# Fitting an antibody to a lysine-rich surface

A surface crowded with lysines and glutamates poses an awkward chemical problem. Its charged groups are comfortable in water, so a binder that covers them must offer something in return, while also fitting the hydrophobic side chains scattered among them. Our target, a helix-turn-helix transcriptional regulator from Bacteroidota (possibly a single domain of it), presents such a site.

Target sequence: MSLSKSPLELYIIEAVKNKRKKLKKSQEDIAKVLGVTVGYIGQIESKKLKSMYSYNQLNELAKYFKCSPKDFMPEEPVEE

Starting antibody Fv: VH: DVQLQESGPSLVKPSQTLSLTCSVTGDSISINDFSWIRKFPGNRLEYMGYVSRKGDTNYNPSLKSRISITRDTSKNQYYLDLNSVTTEDTATYYCANLEDDYWGQGTLVTVSA VL: DIVLTQSPATLSVTPGNSVSLSCRASQSVRYYFHWYQQKSHESPRLLIKYVLLKNSGIPSRFRGRGRGTRFRLSINSVETEDFGMYFCQQEGSDPATFGGGTKLEIK

The two are predicted to dock like this:
Amino acid sequence: MSLSKSPLELYIIEAVKNKRKKLKKSQEDIAKVLGVTVGYIGQIESKKLKSMYSYNQLNELAKYFKCSPKDFMPEEPVEE
Amino acid sequence: DVQLQESGPSLVKPSQTLSLTCSVTGDSISINDFSWIRKFPGNRLEYMGYVSRKGDTNYNPSLKSRISITRDTSKNQYYLDLNSVTTEDTATYYCANLEDDYWGQGTLVTVSA
Amino acid sequence: DIVLTQSPATLSVTPGNSVSLSCRASQSVRYYFHWYQQKSHESPRLLIKYVLLKNSGIPSRFRGRGRGTRFRLSINSVETEDFGMYFCQQEGSDPATFGGGTKLEIK
Repeated sequence: MSLSKSPLELYIIEAVKNKRKKLKKSQEDIAKVLGVTVGYIGQIESKKLKSMYSYNQLNELAKYFKCSPKDFMPEEPVEE
Repeated sequence: DVQLQESGPSLVKPSQTLSLTCSVTGDSISINDFSWIRKFPGNRLEYMGYVSRKGDTNYNPSLKSRISITRDTSKNQYYLDLNSVTTEDTATYYCANLEDDYWGQGTLVTVSA
Repeated sequence: DIVLTQSPATLSVTPGNSVSLSCRASQSVRYYFHWYQQKSHESPRLLIKYVLLKNSGIPSRFRGRGRGTRFRLSINSVETEDFGMYFCQQEGSDPATFGGGTKLEIK
């Protein structure tokens, strides 16, 4: 496999992206929330790079989006 | 918001090069991968290739000898060149950022003598 | 190349009824699998990404399931705006490929 992200990681990344887009927020907006560069958010959202949200960062995004951290997770385990 | 728009000729003669431009507003080529996809008569879709945010390319092997995808970051544009076209290259051509689901409106290119 | 085989090729349905569309891959694509909708004279629109996740703005009546080589898209209580072409797509192996499509049409 040539992709650097696992199926679970991609699911979480896309779930965060969906919330961001629903609220019409940019990558820069969530970079400010997390105290990181916009380039780092771009790396996370890339399926080809290994950068990923930490658990604490997902919690901060849930606060920002006013949702539960579980909203970023699939209801069932994903198989690799 | 991001908008993509394809432009170029609607009619190309066999053996010539098909050249299309994708103009992007509201986004930077340096941040996102941009792909070309075409839809043949009969509704078959074919992934053609992409250019990455760093300028690296990846092409469908079925097209690798004929295709070139390039970009101009100063103009927020990226380009498709397809050499030595035949009537079988008649299709609607789309540029797209597949990761974020942004598509151009598509442009029909007919290859005919 | 991974071949995606969609069935049925055409599905006629009366609005209000539910349908299920199938896509089978020639080899496993794991979870690197998506569904697109394309209506007449429009560009494709991503419905479901990574098998299960509805894209932003997609109605709850759309639901994806499957894994590996067998995938389905369900549409509960089809509405008139749902008619058009549906394509599955994989990116688990290069090159990315699309299925041949299912046409959803009014009965």

Residues are numbered sequentially along each chain, not by an antibody convention, and the binder's are marked heavy or light. Every structure and change in binding here is computed, not measured. Each variant is built on and compared with the working design, the best one so far.

## 1. Light S56W

Light S56, in CDR-L2, only grazes target N18. The predicted call on tryptophan is that it enhances binding.

Light W56 lies against target N18, K21 and K22 and makes a backbone hydrogen bond with N18. Lysine has a long hydrocarbon stem beneath its charge, which probably gives the broad ring somewhere to rest. The replacement joins the working design.

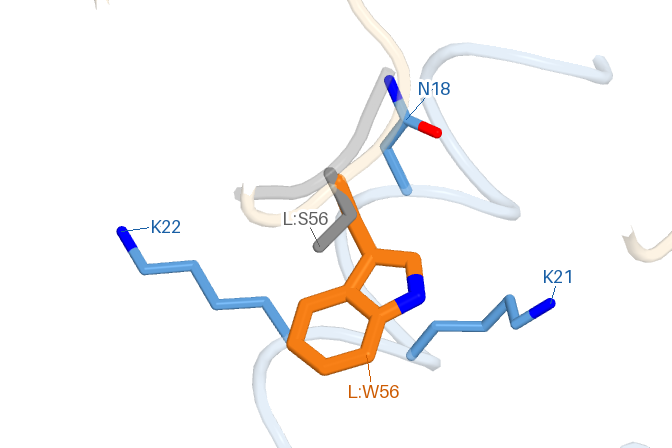
Light S56W beside target N18, K21 and K22, with the old side chain gray, the new one orange and target residues blue. Throughout, dashed lines are the polar contacts of just the one model drawn; the text counts only contacts that most of the models share.

## 2. Light E91T

Light E91, in CDR-L3, rests against target K47 and forms a salt bridge with it. Threonine seems to hurt predicted binding.

Light T91 finds no lasting contact, and the bridge from heavy D33 to target K48 also goes. Light Y50 now touches target K47, but that apparently cannot replace a negative charge. We keep the glutamate.

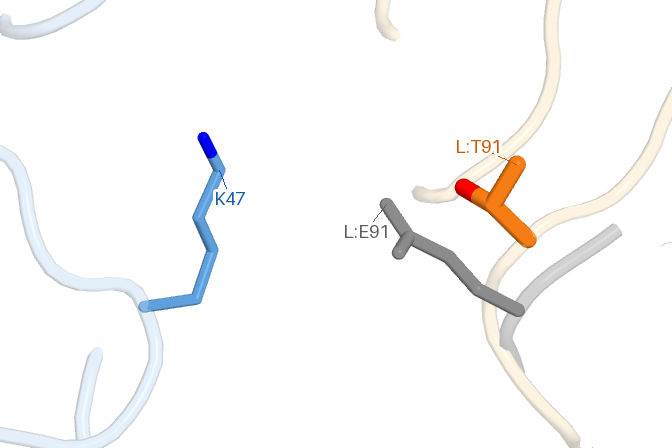
Light E91T with target K47.

## 3. Light N55L

Light N55, in CDR-L2, just brushes target N18. Once leucine is introduced, the modelled interaction weakens.

Light L55 reaches target E14, but the antibody shifts. Light Y32 leaves target L10, light Y50 leaves target E14, and light K49 loses its hydrogen bond to target N18. The nonpolar side chain seems to gain its contact at its neighbours' expense, and is dropped.

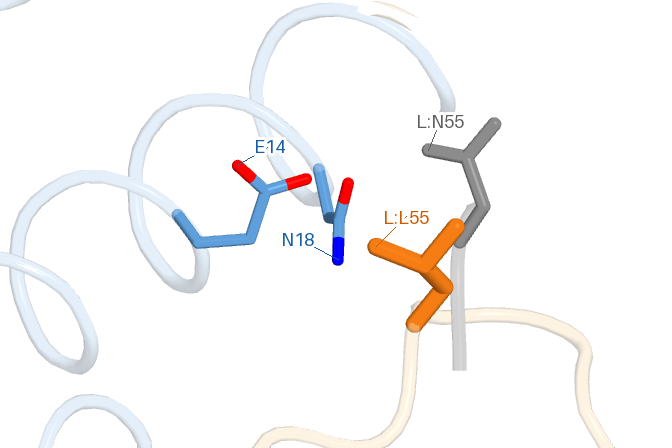
Light N55L with target E14 and N18.

## 4. Heavy N32P and heavy Y102H

Heavy N32, in CDR-H1, has no consistent target contact, while heavy Y102, in CDR-H3, leans on target K21. The prediction for this pair is reduced binding.

Neither new residue holds on to the target, and the antibody moves, although heavy E99 gains a salt bridge to target K17. Proline may constrain its loop, or the larger tyrosine ring may be missed. The variant cannot separate these possibilities, and neither replacement is kept.

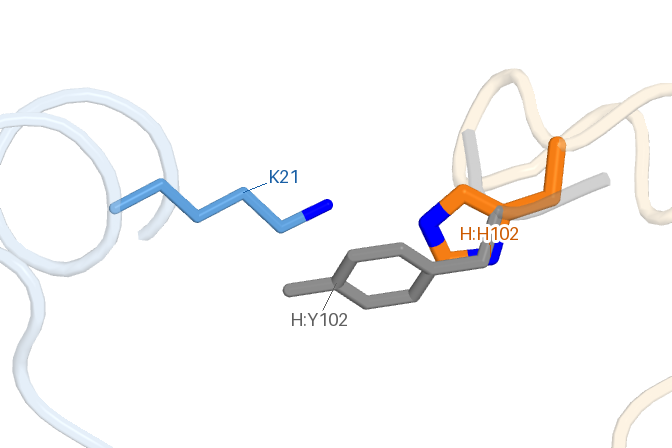
Heavy Y102H with target K21.

## 5. Heavy D100R

Heavy D100, in CDR-H3, forms a salt bridge with target K17 and a backbone hydrogen bond with K21, but also sits near the like charge of target E45. Arginine appears to hurt computed binding badly.

No reliable bound arrangement emerges, so there are no new contacts to read. Placing a bulky positive group among the target's lysines probably costs far more than relieving repulsion from its glutamate saves. Aspartate stays.

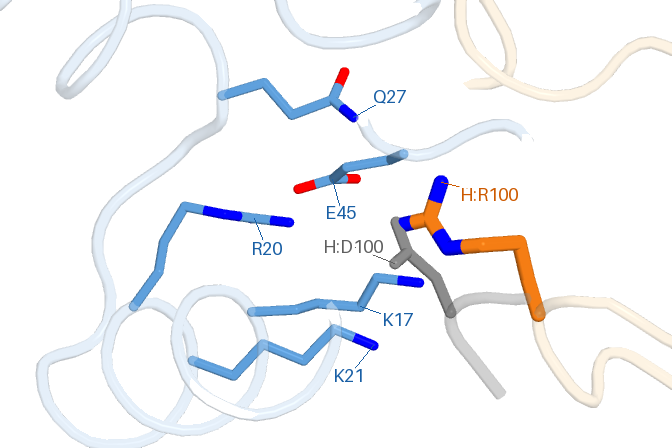
Heavy D100R with target K17, R20, K21, Q27 and E45.

## 6. Light Y50R

Light Y50, in CDR-L2, lies across target L10 and E14. With arginine in its place, the predicted interaction weakens sharply.

The antibody cannot be placed on the target with confidence. Arginine could in principle pair with the glutamate, but a flexible, charged chain is likely a poor substitute for a ring against leucine. The working design is unchanged.

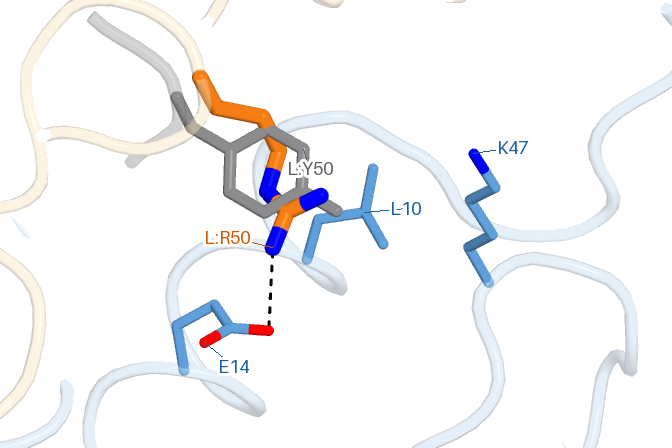
Light Y50R with target L10, E14 and K47.

## 7. Light L53V and light E91D

Light L53, in CDR-L2, touches target Y11 and E14, and light E91 pairs with target K47. Shortening both is predicted to enhance binding.

Light V53 keeps the same partners, while light D91 retains the salt bridge and adds a backbone hydrogen bond with target K47. Heavy I31 now meets target V38, and light Y31 reaches target K5 and S6. The links from heavy D100 to target K17 (the salt bridge) and from light K49 to target N18 lapse.

Shorter side chains with the same chemistry may let the surfaces settle together better, though neither replacement can be credited alone. Both are carried forward.

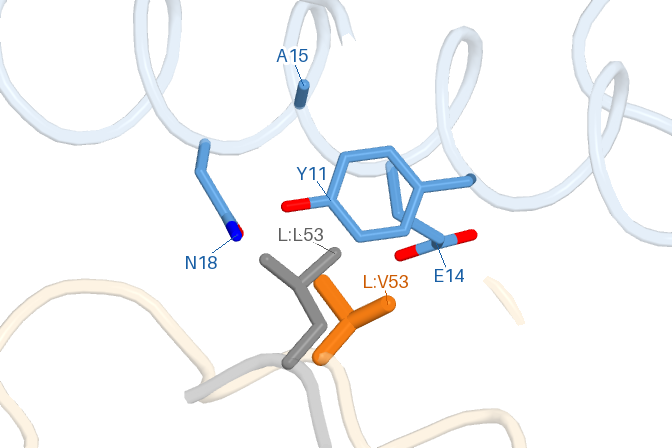
Light L53V with target Y11, E14, A15 and N18.

## 8. Light N55Q

Light N55 still makes only glancing contact with target N18. Glutamine seems to help predicted binding.

Light Q55 merely skims target E14 and N18, and light Y32 loses its hydrogen bond to the backbone of target K5. These contacts do not explain the gain, although the contrast with leucine suggests a preference for a polar side chain. Glutamine enters the working design.

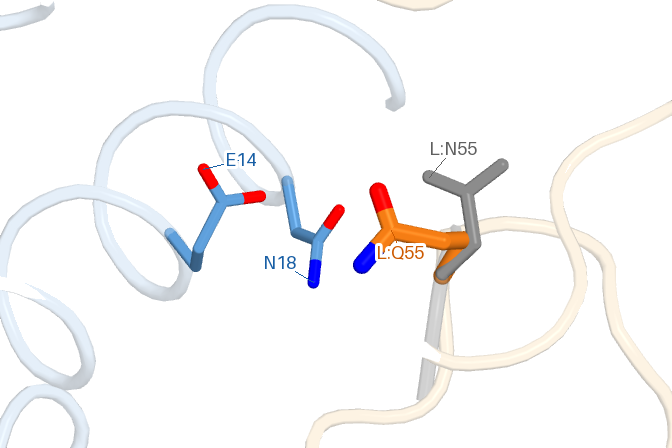
Light N55Q with target E14 and N18.

## 9. Heavy Y50F

Heavy Y50, in CDR-H2, hydrogen bonds to target K48. Once phenylalanine removes the hydroxyl, the modelled interaction becomes much weaker.

The remaining ring hardly reaches that lysine. Heavy R53 loses its hydrogen bond to target G42, heavy Y102 leaves target K21, and CDR-L1 rearranges its contacts. The hydroxyl plausibly helps hold the heavy chain in position, and we retain it.

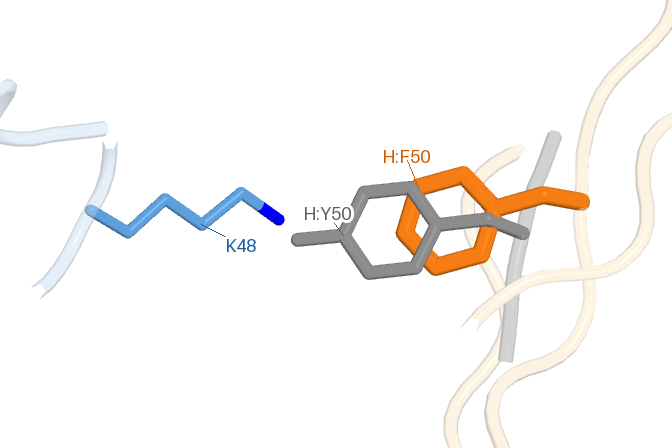
Heavy Y50F with target K48.

## 10. Light Y50S

This variant puts serine where light Y50 covers target L10 and E14. The predicted call is greatly reduced binding.

Light S50 still touches target L10 but no longer E14, and light Y31 slips off target L10 toward E79. Serine offers a hydroxyl but seems too small to fill the ring's space. It is set aside.

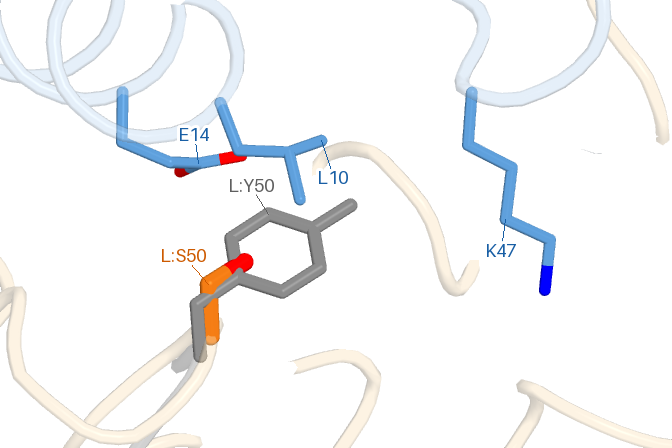
Light Y50S with target L10, E14 and K47.

## 11. Light Y50F

Here the same tyrosine, over target L10 and E14, becomes phenylalanine. The replacement seems to hurt computed binding, though less than serine or arginine does.

Light F50 keeps both partners, so the contacts leave the loss unexplained. Together, these variants suggest that the ring does much of the work and the hydroxyl adds something further. Tyrosine remains.

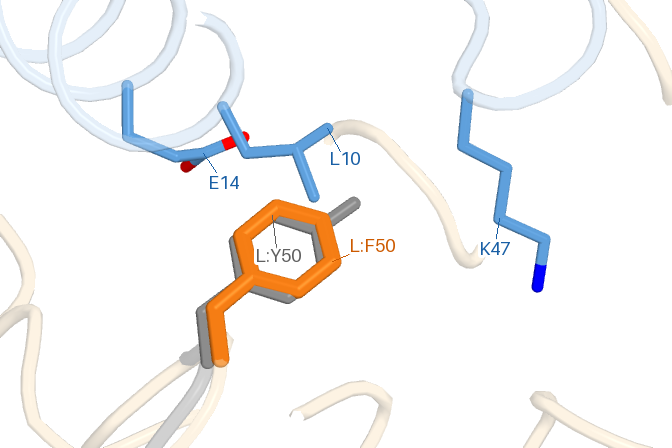
Light Y50F with target L10, E14 and K47.

## 12. Light Y32I

Light Y32, in CDR-L1, nestles against target L3 and K47. Once isoleucine takes over, the predicted interaction weakens.

Light I32 touches the same residues, so no lost partner accounts for the result. A branched side chain may simply fit less snugly than a flat ring. The variant is not adopted.

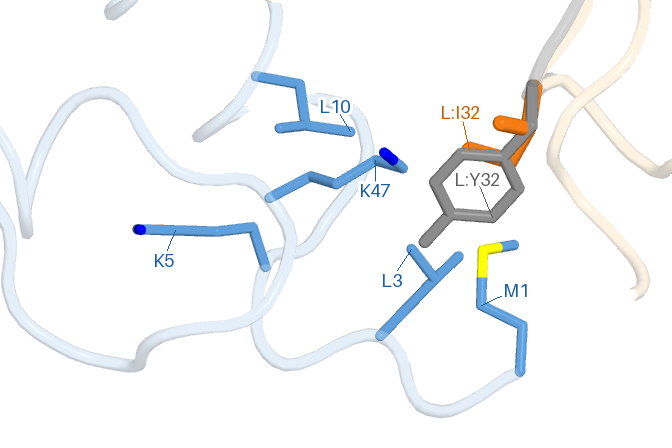
Light Y32I with target M1, L3, K5, L10 and K47.

## 13. Light W56D

Light W56 spans target N18, K21 and K22, with a backbone hydrogen bond to N18. For aspartate, the prediction is reduced binding.

Light D56 touches only target K22 and forms no salt bridge with either lysine. Among other changes, heavy Y102 loses target K21. Broad coverage appears to be worth more here than an opposite charge, so tryptophan stays.

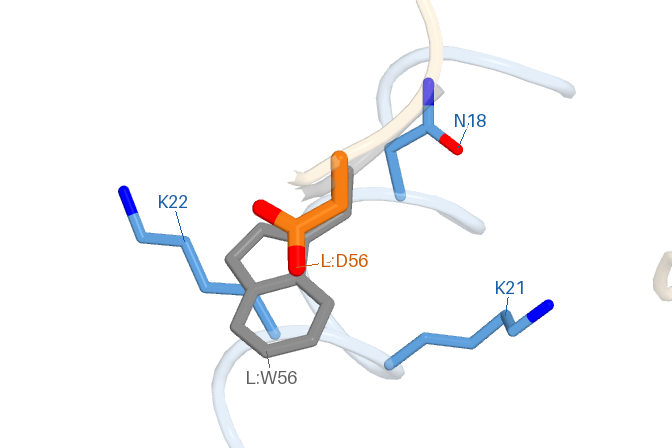
Light W56D with target N18, K21 and K22.

## 14. Heavy R53K

Heavy R53, in CDR-H2, hydrogen bonds to the backbone of target G42. Lysine appears to hurt modelled binding.

Heavy K53 makes no persistent contact. Heavy Y102 also parts from target K21, and light Y31 trades target K5 and L10 for E79. Since the charge is unchanged, arginine's reach and hydrogen-bonding geometry probably matter. We keep it.

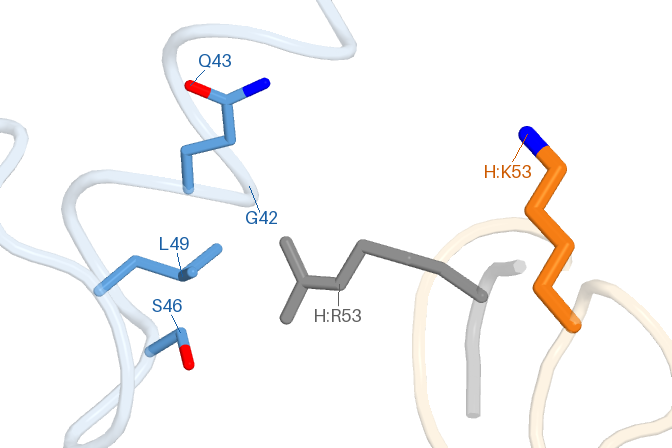
Heavy R53K with target G42, Q43, S46 and L49.

## 15. Heavy R53K and light D94E

This variant replaces both heavy R53, the partner of target G42, and light D94, a CDR-L3 residue with no regular target contact. With both replacements in place, the computed interaction weakens.

Light E94 reaches target M1, but heavy K53 again fails to engage. The added contact apparently does not make up for losing arginine, and the working design stands.

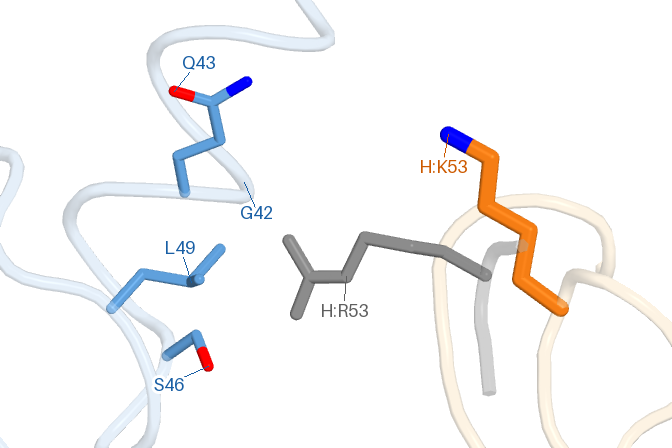
Heavy R53K in the paired variant, with target G42, Q43, S46 and L49.

## 16. Light G92I and light D94E

In CDR-L3, light G92 grazes target L3, and light D94 has no settled partner. The predicted call on this pair is that it reduces binding.

Light I92 only brushes target M1 and L3, light E94 holds no contact, and heavy Y102 loses target K21. Extra bulk may disturb the loop, but the blame cannot be assigned to either replacement. Neither is kept.

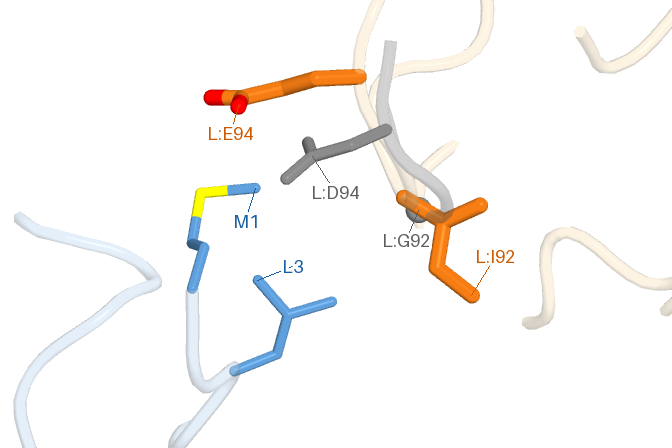
Light G92I and light D94E with target M1 and L3.

## The resulting design

The best design overall is variant 8, which carries light L53V, N55Q, S56W and E91D on an unchanged heavy chain. It is predicted to bind far better than the starting antibody, with a confidently modelled interface.

Final sequence: VH: DVQLQESGPSLVKPSQTLSLTCSVTGDSISINDFSWIRKFPGNRLEYMGYVSRKGDTNYNPSLKSRISITRDTSKNQYYLDLNSVTTEDTATYYCANLEDDYWGQGTLVTVSA VL: DIVLTQSPATLSVTPGNSVSLSCRASQSVRYYFHWYQQKSHESPRLLIKYVLVKQWGIPSRFRGRGRGTRFRLSINSVETEDFGMYFCQQDGSDPATFGGGTKLEIK

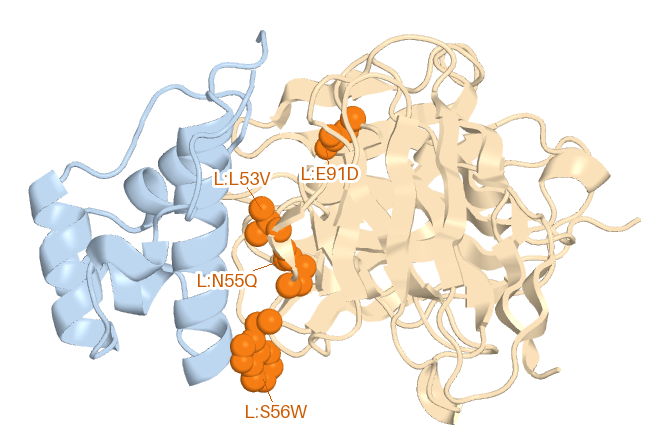
The final complex, with the target pale blue, the binder pale orange and side chains that differ from the start as orange spheres.

## What this target wants

The predictions favor acids that can pair directly with the target's basic residues. In the final design, heavy D100 bridges to target K17, R20 and K21, and light D91 to target K47. They also favor aromatic coverage: light W56 over target N18, K21 and K22, light Y50 over target L10 and E14, and light Y32 against target L3 and K47.

The preferred hydrogen-bonding partners are tyrosine at heavy 50 for target K48 and arginine at heavy 53 for the backbone of target G42. Glutamine suits light 55 for unclear reasons, while valine at light 53 and aspartate at light 91 are supported as improvements only together.

The largest predicted losses come from reversing the charge at heavy 100, removing the hydroxyl at heavy 50 and giving up the ring at light 50. Choosing by charge alone is also disfavored: in these models, a target lysine or glutamate can be better served by a well-placed ring than by its electrostatic opposite.